Nanobody substitutions against a thioredoxin reductase

A loop valine sits at the middle of the site we are looking at, offering a hydrophobic side chain to cover and a backbone to hydrogen bond with. It belongs to thioredoxin reductase (NADPH) from Bacillaceae, of which our sequence may be one domain. Every structure and outcome here is a prediction, with no affinity measurement behind it.

The target sequence: MIENIVTVYISDNCAYCDKLIKTLNNWGIVFEQRNVSLNRDYMKELQEVGIYGTPVTYIRSTGQYILGLQINVMKKALAIE

The starting nanobody: EVQLVESGGGLVQAGGFLRLSCELRGSTLGNHAMAWFRQAPGKEREFVAGMANNLYYAEFVKGRFTISRDNAKSTVYLQMSSLKPEDTAIYFCARMKRRLRIRDAEYYDYWGRGTQVTVSS

Numbering runs sequentially along each chain, without an antibody scheme. The valine is target Val30, and the binder's CDR3 lies alongside it, pairing backbones with it and with target Gly28. CDR2 meets the target between Asn25 and Phe31, while CDR1 reaches target Ile2. A script chooses the substitutions, always in the binder, and each variant is built on and compared with the running best, initially the starting design.

We begin with R99V. This CDR3 arginine rests against target Ile2 and Val30 and hydrogen bonds to Asn4. The predicted effect is strongly negative. The variant cannot be placed reliably on the target, so we can only infer that valine, short and branched at its beta carbon, is a poor replacement for arginine's long stem.

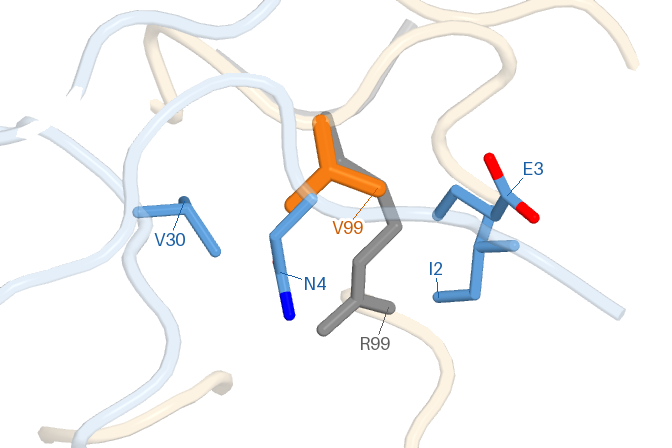
R99V beside target Ile2, Asn4 and Val30, with the old side chain gray, the new one orange and target residues blue. Dashes in these pictures mark polar contacts in a single prediction; the text goes by what most predictions agree on, which may be fewer bonds.

Y56F changes a CDR2 tyrosine that lies against target Asn25, Gly28 and Ile29 and hydrogen bonds to the Ile29 backbone. It is predicted to be harmless, and the running best stays. Phenylalanine keeps the packing without the bond, while binder Asn54 gains a hydrogen bond to target Asn25. The hydroxyl appears dispensable.

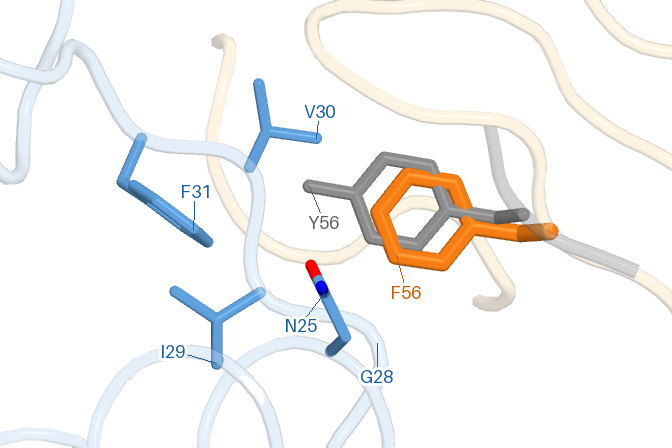
Y56F beside target Asn25, Gly28 and Ile29.

Consider R99S/R101W. Binder Arg99 engages target Ile2, Asn4 and Val30, whereas its CDR3 neighbour Arg101 only brushes the target around Ile29 and Leu78. The pair is predicted to impair binding severely. No dependable complex emerges. Shortening position 99 may again be responsible, though the bulky tryptophan could contribute.

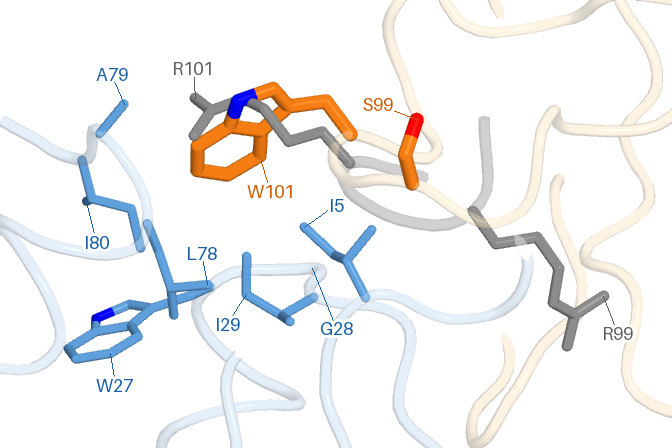
R99S/R101W with target Ile5, Ile29, Leu78 and Ala79.

R98V replaces a CDR3 arginine that leans on target Ile5. The predicted effect is positive, and this becomes the running best. Valine only grazes Ile5, so added contact does not explain the gain. Perhaps it helps to remove a flexible, charged side chain from beside a hydrophobic one.

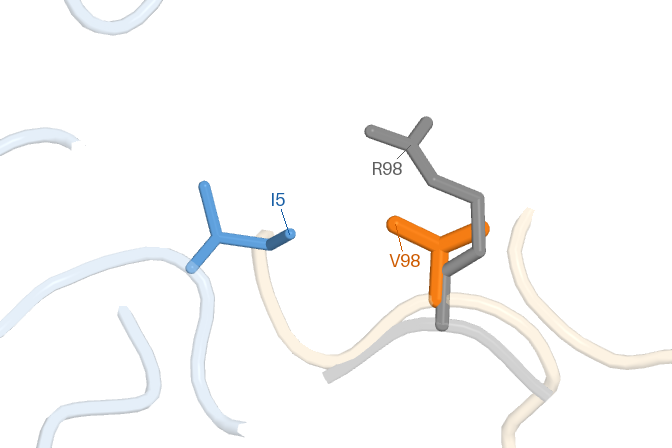
R98V beside target Ile5.

Now take N31Y/R99T. In CDR1, binder Asn31 hydrogen bonds to the backbone of target Ile2, a residue that binder Arg99 also covers. The combination is predicted to be very harmful, and it yields no trustworthy placement. Threonine is short and beta-branched like valine, which casts suspicion on position 99 without clearing the tyrosine.

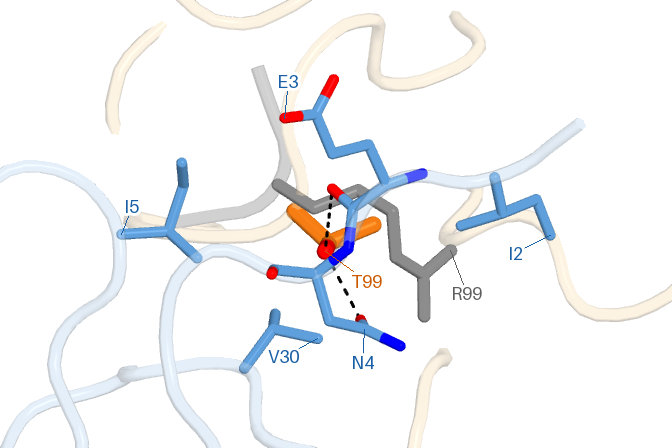
R99T among target Ile2, Asn4 and Val30.

L100V/I102N alters the CDR3 residues whose backbones pair with target Val30 and Gly28. The leucine also touches target Ile5 and Ile29, and the isoleucine Gly28 and Val30. The predicted effect is strongly negative. With the binding geometry left uncertain, a plausible reading is that a shorter residue and a polar one together remove too much hydrophobic cover.

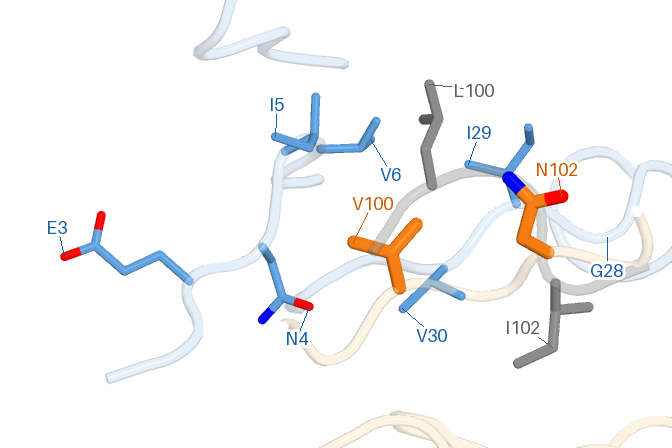
L100V/I102N laid onto the earlier design's pose, with target Ile5, Gly28, Ile29 and Val30.

L100M changes only that leucine, which sits against target Ile5 and Ile29. It is predicted to impair binding greatly. Methionine retains the backbone bond and Ile5 but trades Ile29 for target Leu78, while binder Arg101 takes over from Tyr56 in packing against Ile29. These modest shifts hardly explain so large a loss, though methionine's flexibility may cost something.

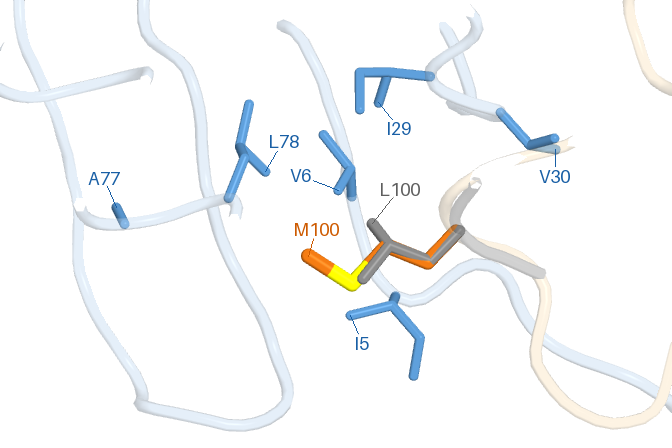
L100M among target Ile5, Ile29 and Leu78.

V98A trims the valine that grazes target Ile5. The predicted effect is negative, so valine stays. Alanine makes similarly faint contact, leaving the cause unclear. Valine's preference for an extended backbone might help shape CDR3.

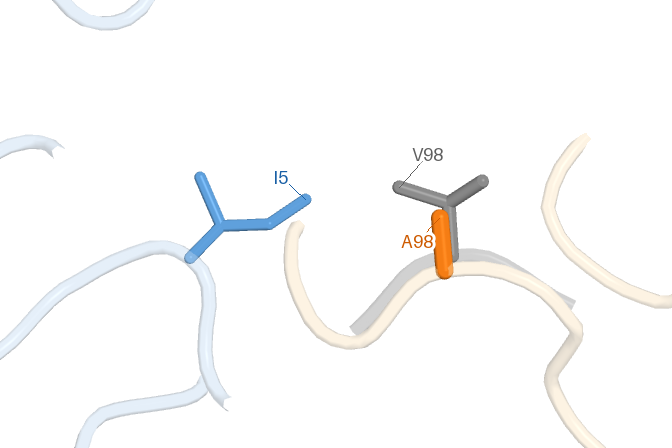
V98A next to target Ile5.

In CDR2, N53S/Y56R replaces an asparagine resting on target Phe31 and the tyrosine lying over target Gly28 and Ile29. This variant is predicted to be very harmful. It has no convincing bound arrangement. Both supports may be disturbed at once, but we cannot divide the blame.

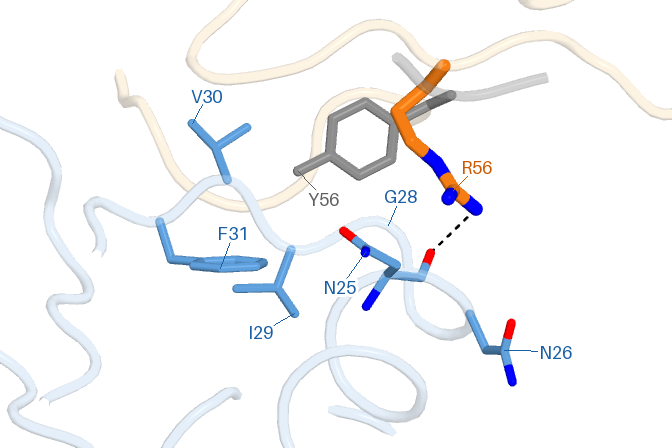
Y56R with target Asn25, Gly28, Ile29 and Phe31.

L100V/R103Q changes the leucine against target Ile5 and Ile29, plus a CDR3 arginine that hydrogen bonds to the backbones of target Asn26 and Trp27. It is predicted to impair binding. Valine keeps Ile5 and the backbone pairing but leaves Ile29 to binder Arg101, and glutamine bonds only to Trp27. Reduced reach at either position could account for this.

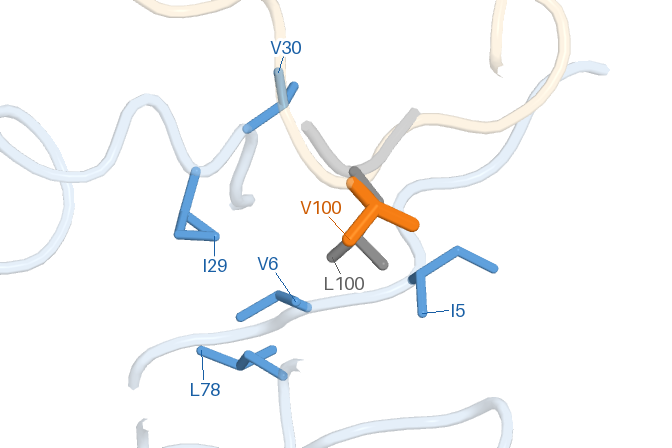
L100V near target Ile5, Ile29 and Val30.

Y56L/L100F replaces the tyrosine over target Gly28 and Ile29 and the leucine against target Ile5 and Ile29. The pair is predicted to improve binding, and both substitutions join the running best. Binder Leu56 makes only glancing contact, but Phe100 keeps the old leucine's contacts and adds target Val6 and Leu78. Binder Arg99 gains backbone hydrogen bonds with target Glu3 and Ile5, and binder Asn54 settles against target Asn25. The ring probably fills this hydrophobic patch better, although neither substitution is tested alone.

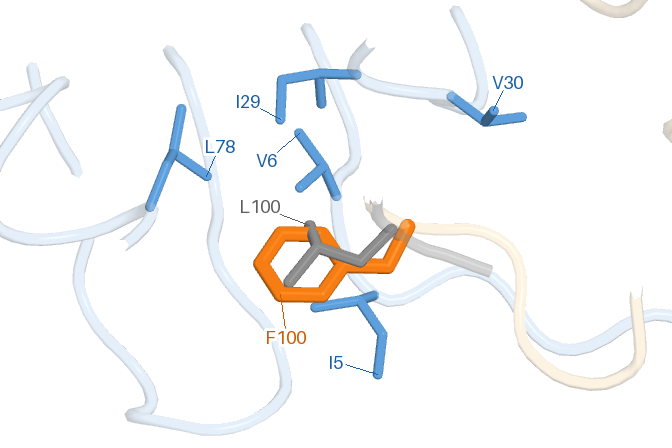
L100F among target Ile5, Val6, Ile29 and Leu78.

With L56I/R103H, we change a leucine that skims target Asn25, Asn26 and Gly28, and an arginine now bonded to the target Trp27 backbone. The predicted effect is neutral, and the running best is unchanged. Isoleucine meets Gly28, histidine loses the bond, and binder Arg101 leaves target Ile29. Small gains and losses may cancel.

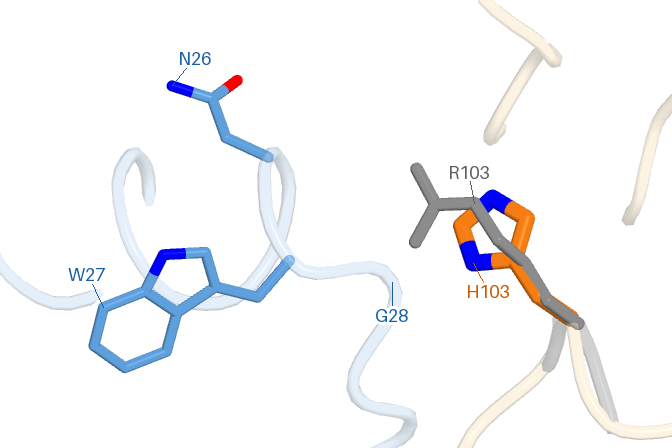
R103H beside target Asn26, Trp27 and Gly28.

Next comes N31V/N53D. Binder Asn31 now scarcely reaches target Ile2, while binder Asn53 touches target Phe31 and bonds to its backbone. The pair is predicted to be harmless, though it is not carried forward. Both new residues make only faint contact, and binder Arg101 slips off target Ile29, suggesting that these peripheral contacts contribute little.

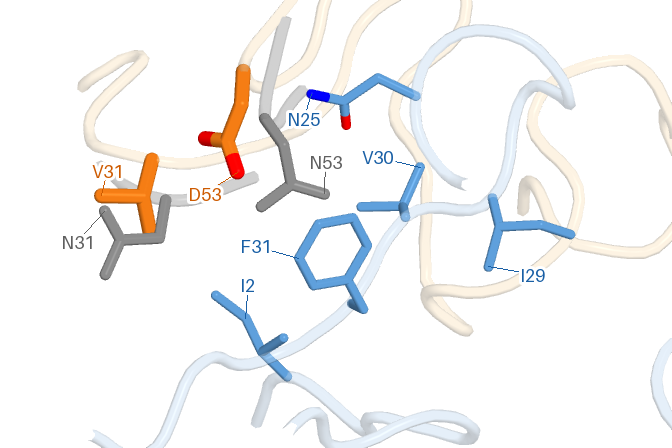
N31V/N53D with target Ile2 and Phe31.

R103Y changes just the arginine bonded to the target Trp27 backbone. Here the predicted effect is negative. Tyrosine lies against target Gly28 without that bond, and binder Arg101 loses target Ile29. The histidine variant tolerates the same losses, so the larger ring may be the difficulty.

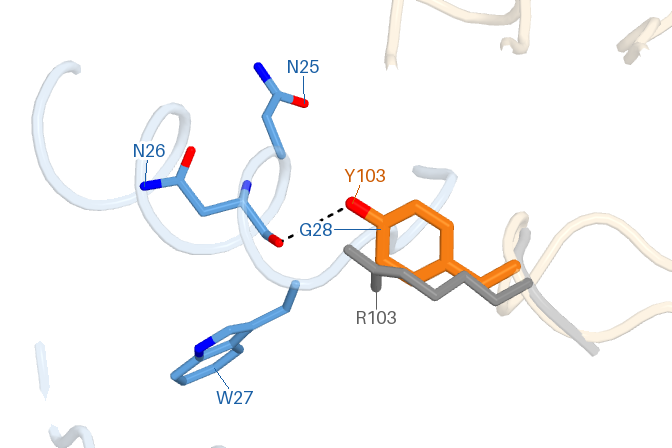
R103Y near target Asn26, Trp27 and Gly28.

L56F/R99L replaces the leucine skimming the target near Gly28 and the arginine that spans target Ile2, Asn4 and Val30. It is predicted to be helpful and becomes the running best. Binder Phe56 covers target Asn25, Gly28 and Val30. Binder Leu99 gives up the hydrogen bond to Asn4, but keeps the packing and backbone bonds and also rests against target Glu3. Meanwhile, binder Asn54 switches to hydrogen bonding with Asn25, and binder Phe100 loses target Ile29. The two substitutions cannot be separated, but position 99 apparently needs a suitable hydrocarbon shape more than a charge.

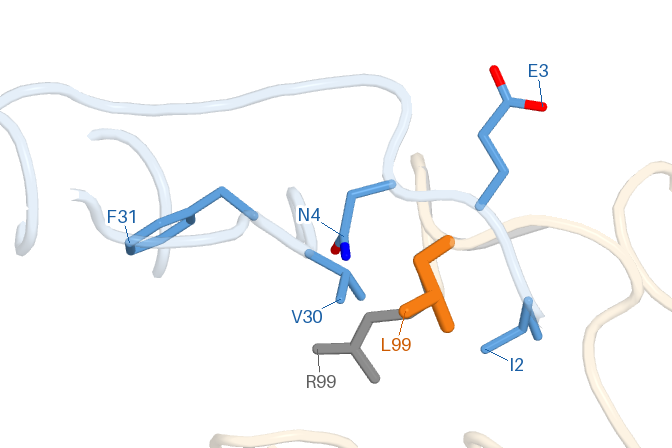
R99L among target Ile2, Glu3, Asn4 and Val30.

F100W enlarges the ring that meets target Ile5, Val6 and Leu78. It is predicted to be very harmful. Tryptophan keeps the same partners and backbone bond, with small shifts in CDR2, so the contacts offer no clear explanation. The double ring may simply fit this space poorly.

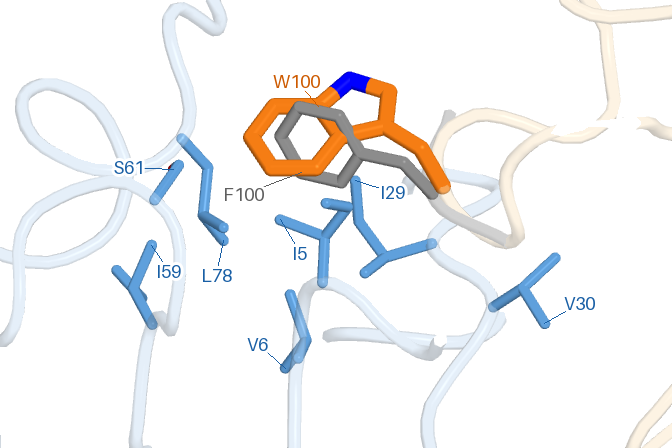
F100W among target Ile5, Val6 and Leu78.

In A52V/K97L, the CDR2 alanine touches target Val30, and the CDR3 lysine just brushes target Ile2. The predicted effect is negative. Valine still meets Val30, and the new leucine grazes target Glu3. Binder Leu99 loses its packing against Glu3, while binder Asn31 gains Ile2. Crowding near Val30 or a shift in CDR3 could be responsible.

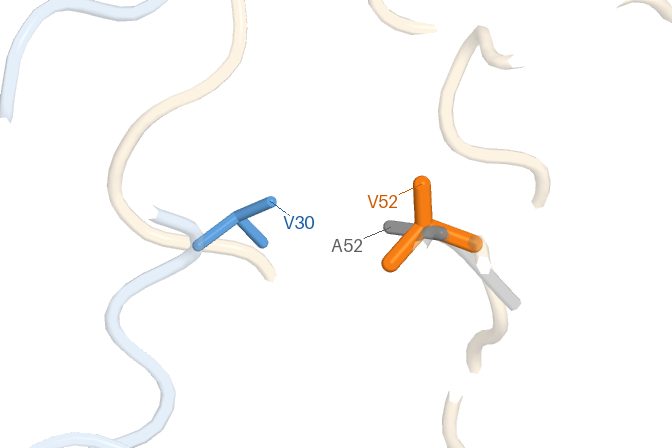
A52V beside target Val30.

N54H/L99I changes the CDR2 asparagine bonded to target Asn25 and the leucine paired with the backbones of target Glu3 and Ile5. It is predicted to impair binding. Histidine touches Asn25 without bonding, and isoleucine keeps the packing but loses the Glu3 bond. Binder Arg103 also loses its bond to target Trp27, although binder Phe100 regains target Ile29. Beta branching at 99 is again a suspect, alongside the histidine.

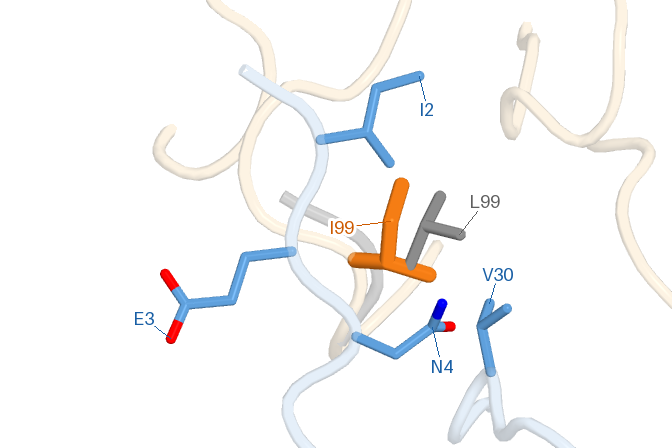
L99I with target Ile2, Glu3, Asn4 and Val30.

A52F/V98L enlarges the alanine on target Val30 and the valine now resting on target Ile5. The pair is predicted to be harmful. Phenylalanine keeps Val30, leucine spreads across target Glu3, Asn4 and Ile5, and binder Met96 and Phe100 gain packing too. The extra contact does not explain the loss, which may reflect strain from the added bulk.

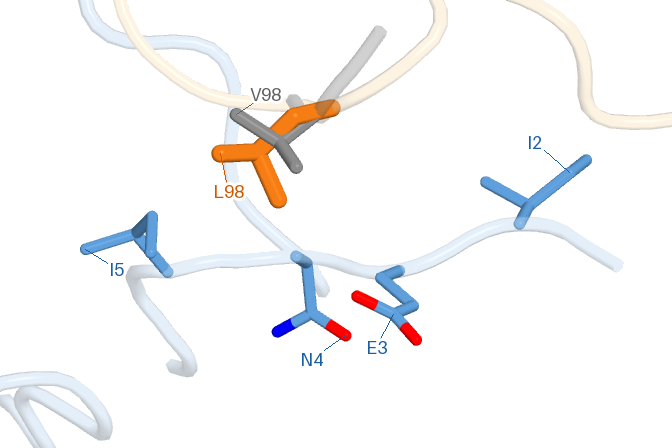
V98L beside target Glu3, Asn4 and Ile5.

The overall best is therefore Y56F/R98V/R99L/L100F, which is predicted to improve binding greatly over the start and has a confidently modelled interface.

Its sequence: EVQLVESGGGLVQAGGFLRLSCELRGSTLGNHAMAWFRQAPGKEREFVAGMANNLFYAEFVKGRFTISRDNAKSTVYLQMSSLKPEDTAIYFCARMKVLFRIRDAEYYDYWGRGTQVTVSS

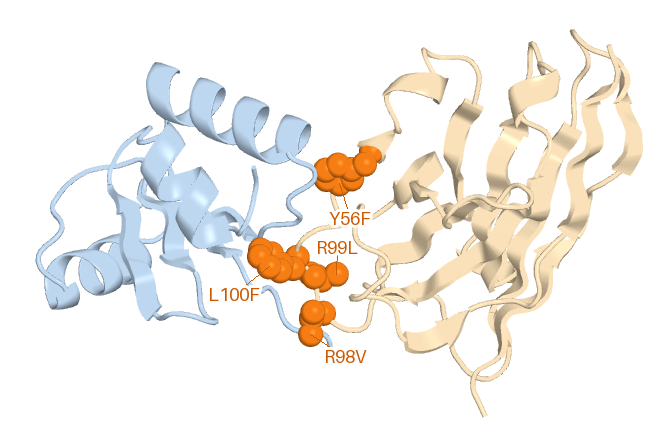
The final complex, with the target pale blue, the binder pale orange and side chains that differ from the start as orange spheres.

So what does this target want? The predictions favor a CDR3 that pairs backbones with it, through binder position 99 to target Glu3 and Ile5, position 100 to Val30, and position 102 to Gly28. Around those bonds they favor hydrophobic side chains of particular shapes: valine at 98, leucine at 99, phenylalanine at 100 and the original isoleucine at 102. In CDR2, the favored design has a small alanine at 52, an aromatic ring at 56 and an asparagine at 54 that bonds to target Asn25. At the edges, binder Arg101 and Arg103 reach the target backbone with hydrogen bonds.

The predictions argue against alanine at 98, valine at 99, methionine or tryptophan at 100, and tyrosine at 103. Less directly, because the evidence comes from paired substitutions, they discourage other short or beta-branched residues at 99, valine at 100, a polar residue at 102 and extra bulk at 52. Throughout, they favor a side chain that fits its space over one that merely touches more of the target.